# Fitting a nanobody to a response regulator

A protein surface that mixes greasy side chains, charges and backbone edges poses an awkward chemical problem: a binder has to cover the nonpolar parts without stranding polar groups away from water. The target here was such a surface on a response regulator transcription factor from the Terrabacteria group, possibly a single domain of it. All structures and binding effects below were computed rather than measured, so they may be mistaken.

Target: MTVESPVVTEPHIRLLIVDDHPAVRKGLTSLLNNEPDMEVIAAVGSGEEAVAAARTTTPDVVLMDVSMPGMGGIEATRQLASAHPGLRVVMLTSFGGHKRLHTALENGAVGYLVKDATPQEILRTLRYVARF

Starting nanobody: QVQLQESGGGLVQAGGSLRLSCATSTHLSSTYSMAWFRQAPGKEREFVAVLYGSDGSTDYANSVKNRFTISRDNAKNTVYLQMNSLKPEDTAVYYCAALDEGESYVVFLPLANWGQGTQVTVSS

Predicted starting complex, target first:
């Protein structure tokens, strides 16, 4: 079939990465920017920086580390979800389980990923969250 | 697309009972975990109950333990919340959710687009 329409690609998912570990930020940025449908628009090291970055950018999805000094990921998620209706926050946690479920929902996240999730699980989850 | 529809709310006197229903799309299998949440005016959404798909176990917020029971009728693709001994503090909009779970992730359905829910009003 010959089609003259534009290249069939998925919409560009704009991502904000939040984690206080530079190696995690770099690793996630490399993974996500390697995908044709994704762009890391910022990678920041604190909840405070995440709240500030969201005011000046238009991310579709935030990856939010739970355990950070200062404000921390939980309070940052609450502020982002409250201030930006429709913004999807996925929390990054070292541990899964029922207690993390309650925390994520009470603070307005749409889910979580465990930090040792495979690249395939990370990409699949982010695509699902961004589109559905 | 995932579709969840809450119903069964209403006005009831303190001490009374209601049963809420959550009709799910046929694409939400019985293997999904199902949960109820509620939100009172001016308050944050809070967890109420969950029925885990993996083993059928349940868990409840302390404020509703021994008064509320979550259950599922797989033939009808419906999850229920039986609410007994209702108190004015139970007044809220109630929402259901499905949990898409893997070993390394959980995604809540509905995502950021919670529906209308069902209003429960408990008069003193």

Numbering is sequential along each chain, with no antibody scheme. Every replacement was in the nanobody, and each mutant was compared with the parent, meaning the best design up to that point.

## D59T

The calculation favored D59T in CDR2. The starting nanobody had no reliable docking arrangement, whereas the mutant settled with Thr59 against target His102. A small neutral side chain may have been easier to bury there than a carboxylate. Thr59 was carried forward.

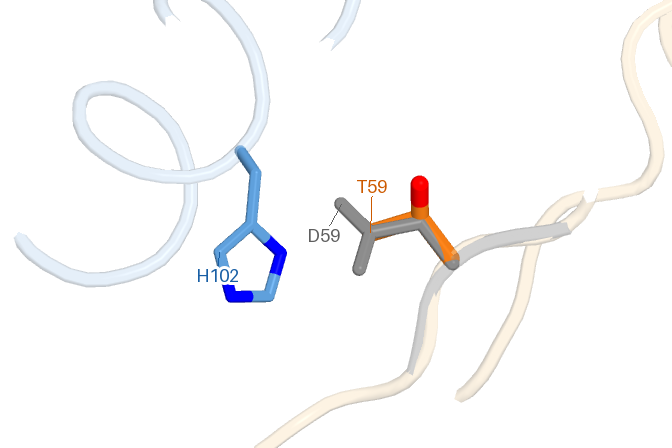
D59T beside target His102, with the old binder laid onto the new pose, the old side chain gray, the new one orange and target residues blue. These views use one predicted model apiece and draw its polar contacts as dashes; the text goes by what most predictions agree on, which may be fewer bonds.

## P110V

P110V ranked lower. In CDR3, Pro110 had rested against target Phe132 and hydrogen-bonded through its backbone to Tyr128. The valine mutant could not be placed reliably, perhaps because proline's ring had helped shape the loop.

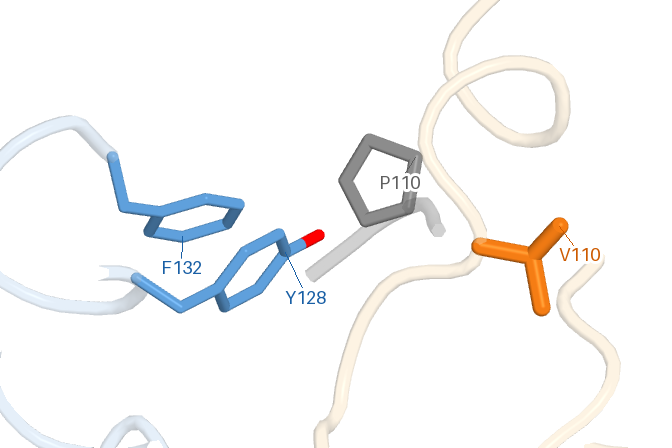
P110V with target Tyr128 and Phe132.

## S33N

Predicted affinity was essentially unchanged by S33N. Neither side chain at this CDR1 position kept a steady hold on the target, and the parent stayed.

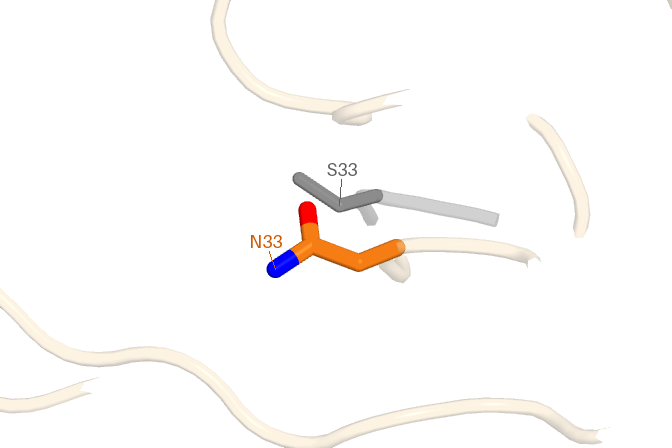
S33N, with no target residue near enough to draw.

## E103W

E103W was expected to hurt. Glu103 in CDR3 had only grazed target Val114, and with tryptophan the model found no dependable pose. So light a contact did not explain the loss.

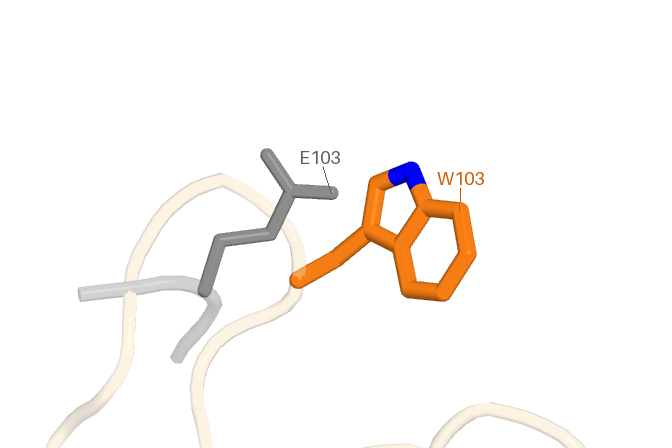
E103W, with no target residue within drawing range.

## Y105P

With Y105P, predicted affinity fell sharply, and the docking became uncertain. Tyr105 in CDR3 had lain against target Leu113 and Glu121 while hydrogen-bonding to Arg124. Proline lacks both the aromatic ring and the hydroxyl, and it may also have distorted the backbone.

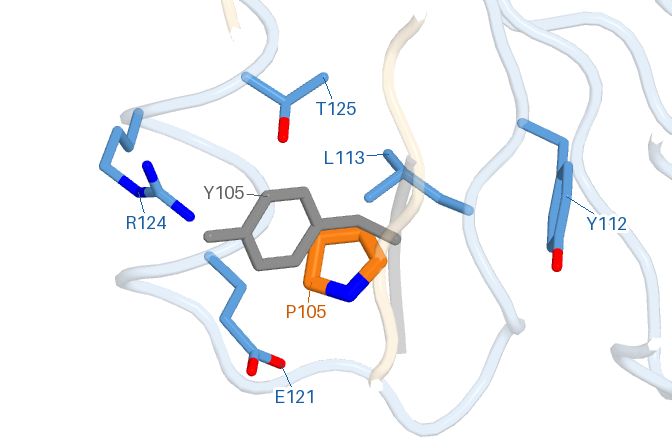
Y105P with target Tyr112, Leu113, Glu121, Arg124 and Thr125.

## N113R

The calculation disfavored N113R. Asn113, late in CDR3, had just brushed target Phe132, and the mutant had no trustworthy pose. A long cation may have been unwelcome so close to target Arg131.

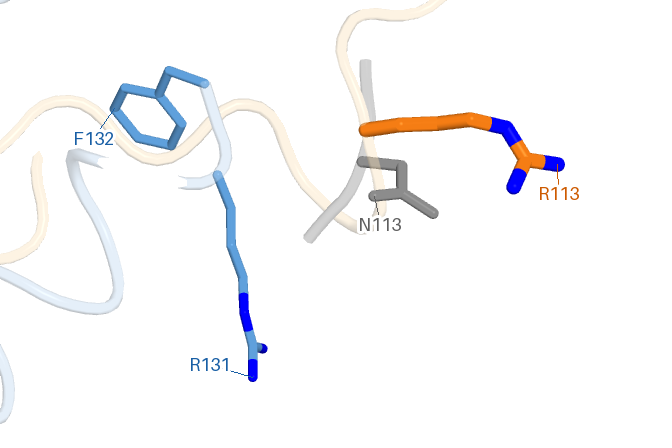
N113R with target Arg131 and Phe132.

## F108E

F108E ranked far lower and lost its defined pose. Phe108 in CDR3 had covered target Leu101, Leu105, Val110 and Gly111, with a main-chain hydrogen bond to Val110. Burying a carboxylate on that greasy patch probably meant shedding water with no opposite charge in return.

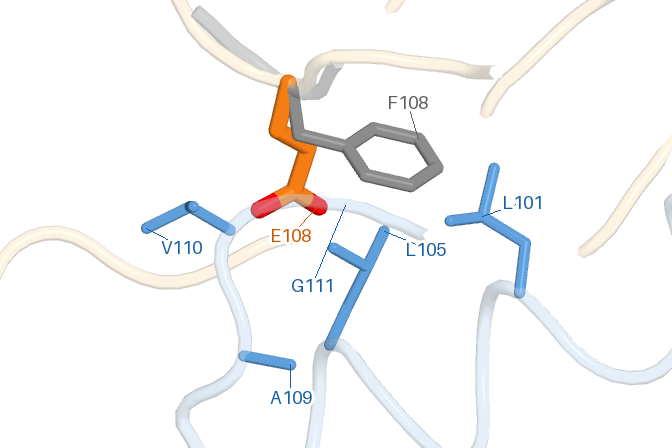
F108E with target Leu101, Leu105, Ala109, Val110 and Gly111.

## L99G

L99G, at the base of CDR3, was expected to help. Leu99 had made no lasting target contact, and Gly99 only skimmed target Tyr128.

The larger changes lay elsewhere. Framework residues Phe37, Glu44 and Phe47 gained contact with target Leu105, Ser82 and Glu106, respectively. Meanwhile, binder Phe108 stopped packing on Val110 and Gly111, and Pro110 lost its bond to Tyr128. Removing the side chain may have let the nanobody reseat itself. This mutant became the parent.

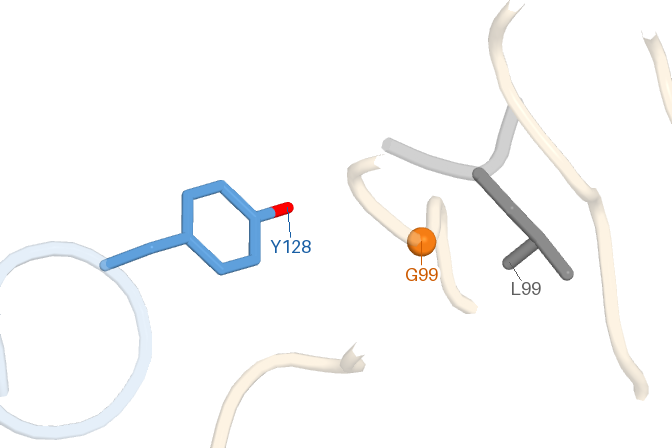
L99G with target Tyr128.

## N113F

Predicted affinity dropped steeply with N113F. In this parent, Asn113 lay against target Phe132 and hydrogen-bonded to its backbone. Phenylalanine could not supply that bond, and no reliable pose emerged. Together with N113R, this suggested a preference for a compact polar residue.

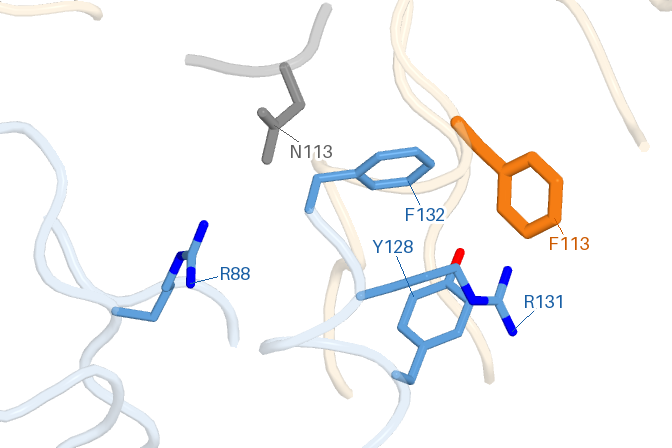
N113F laid onto the earlier design's pose, with target Arg88, Tyr128, Arg131 and Phe132.

## S104R

S104R ranked higher and was kept. Ser104 in CDR3 had paired its backbone with target Val114, touched Val114 and Ala117, and hydrogen-bonded to Glu121. Arginine retained the backbone pairing and packing, leaned on Glu121, and formed salt bridges with Asp116 and Glu121. The gain plausibly came from bringing a positive charge to this acidic corner.

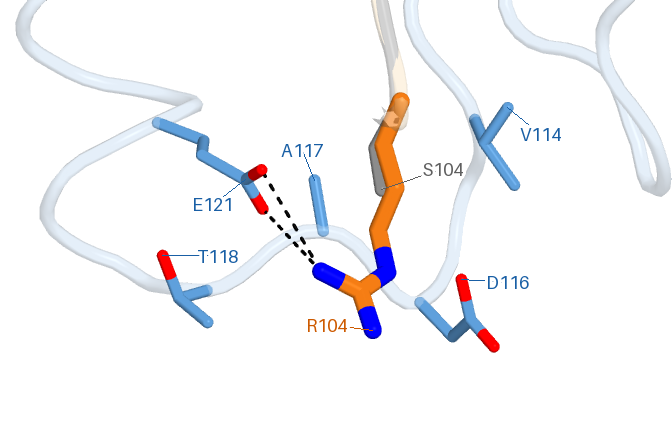
S104R with target Val114, Asp116, Ala117, Thr118 and Glu121.

## L109A

The calculation favored L109A, which joined the parent. Leu109 in CDR3 had rested on target Tyr128. Alanine touched both Tyr128 and Phe132, and binder Asn62 picked up contact with target Glu106. The smaller side chain may have allowed a closer approach to the aromatic rings.

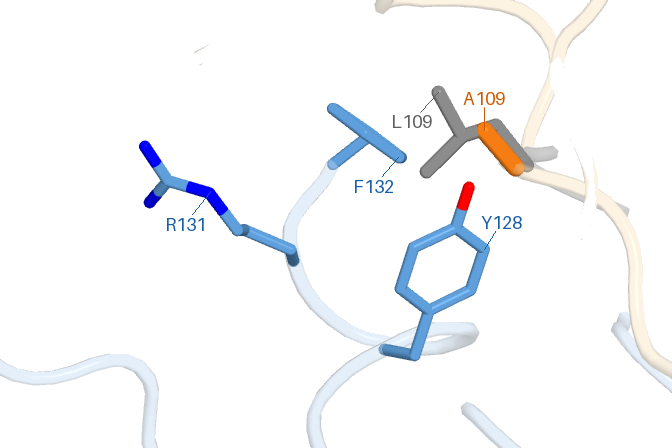
L109A with target Tyr128, Arg131 and Phe132.

## T31S

T31S left the ranking about where it was and was not kept. Neither residue at this CDR1 position engaged the target consistently. A hydrogen bond appeared between binder Glu44 and target Ser82, without evident benefit.

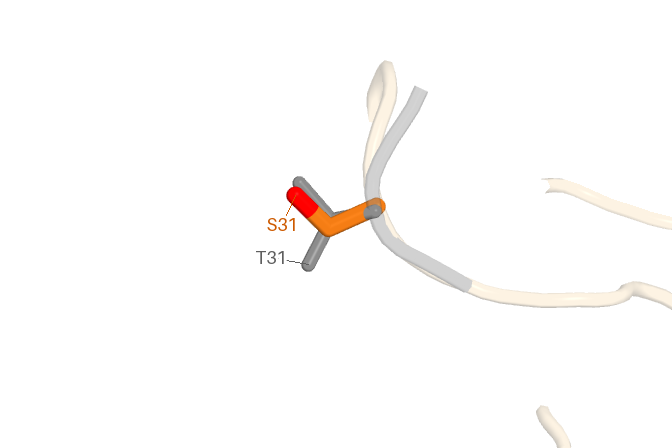
T31S, with no target residue close enough to show.

## S57T, D100F and R104M

Together, S57T, D100F and R104M were expected to hurt. In CDR2, Thr57 merely touched target His98, to which serine had hydrogen-bonded. In CDR3, Phe100 packed against target Arg124, Thr125 and Tyr128 but gave up aspartate's salt bridge to Arg124. Met104 kept the backbone pairing with Val114 but lost the salt bridge to Asp116. Binder Tyr105 also lost its hydrogen bond to Arg124.

Trading polar partners for nonpolar contact looked like a poor bargain, although no single replacement could be blamed.

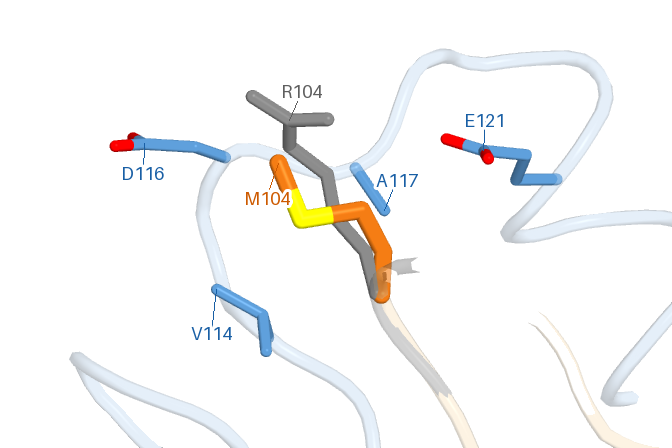
R104M with target Val114, Asp116, Ala117 and Glu121.

## S33N on the later parent

This time, S33N ranked lower. Position 33 again made no steady contact with either side chain, but binder Val50 lost target Leu101, and Asn62 lost Glu106. The effect seemed indirect and dependent on the surrounding sequence.

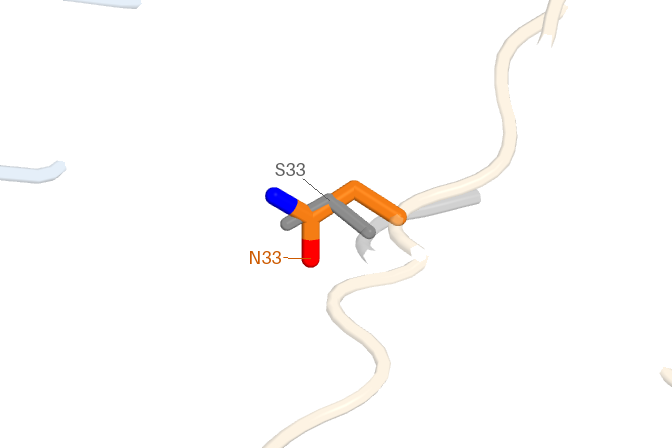
S33N in the later parent, with no target residue near enough to draw.

## S33N, V107I and L111G

Predicted affinity rose when S33N, V107I and L111G were combined, and the mutant was kept. Asn33 now reached target Leu101. In CDR3, Ile107 retained valine's contacts with target Val90, Gly111, Thr125, Tyr128 and Val129 and added Val110. Gly111 of the binder grazed Phe132, where leucine had made no steady contact.

Elsewhere, binder Tyr52 and Asp55 gained hydrogen bonds to target His98, the former to its backbone, while Ser57 lost its own. Binder Glu44 shifted from Ser82 to Pro85, and Val50 left Leu101. Fuller packing and a more flexible loop were plausible contributors, but the credit belonged to the combination.

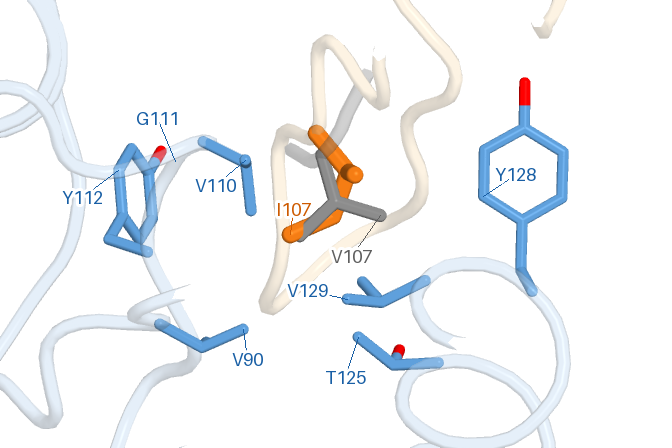
V107I with target Val90, Val110, Gly111, Tyr112, Thr125, Tyr128 and Val129.

## The resulting nanobody

That last mutant was the best overall, carrying S33N, D59T, L99G, S104R, V107I, L109A and L111G. It ranked far above the start and had a confidently predicted interface.

Final sequence: QVQLQESGGGLVQAGGSLRLSCATSTHLSSTYNMAWFRQAPGKEREFVAVLYGSDGSTTYANSVKNRFTISRDNAKNTVYLQMNSLKPEDTAVYYCAAGDEGERYVIFAPGANWGQGTQVTVSS

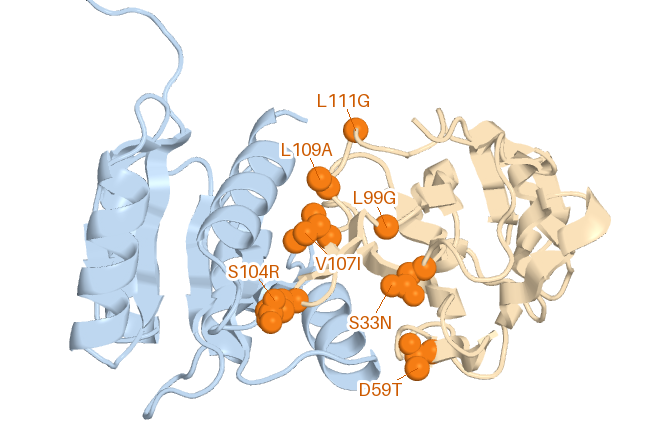
The final complex, with the target pale blue, the binder pale orange and side chains that differ from the start as orange spheres.

## What this target wants from a binder

The predictions favored a CDR3 lying along an exposed target strand, with the backbones of binder Arg104, Val106 and Phe108 bonded to target Val114, Tyr112 and Val110. Along it, they preferred a cation at 104 facing Asp116 and Glu121, tyrosine at 105 by Leu113 and Arg124, a branched hydrophobe at 107 near Val90 and Val129, and an aromatic ring at 108 over Leu101 and Leu105.

Around that core, the favored design paired binder Asp100 with target Arg124, set polar CDR2 residues against His98 and His102, and covered Leu105 with framework Phe37 and Phe47. Small residues suited binder positions 99 and 109, proline suited 110, and asparagine suited 113.

The calculations argued against a negative charge at 108, proline at 105, tryptophan at 103, bulky residues at 113, and exchanging several polar contacts for greasy ones at once.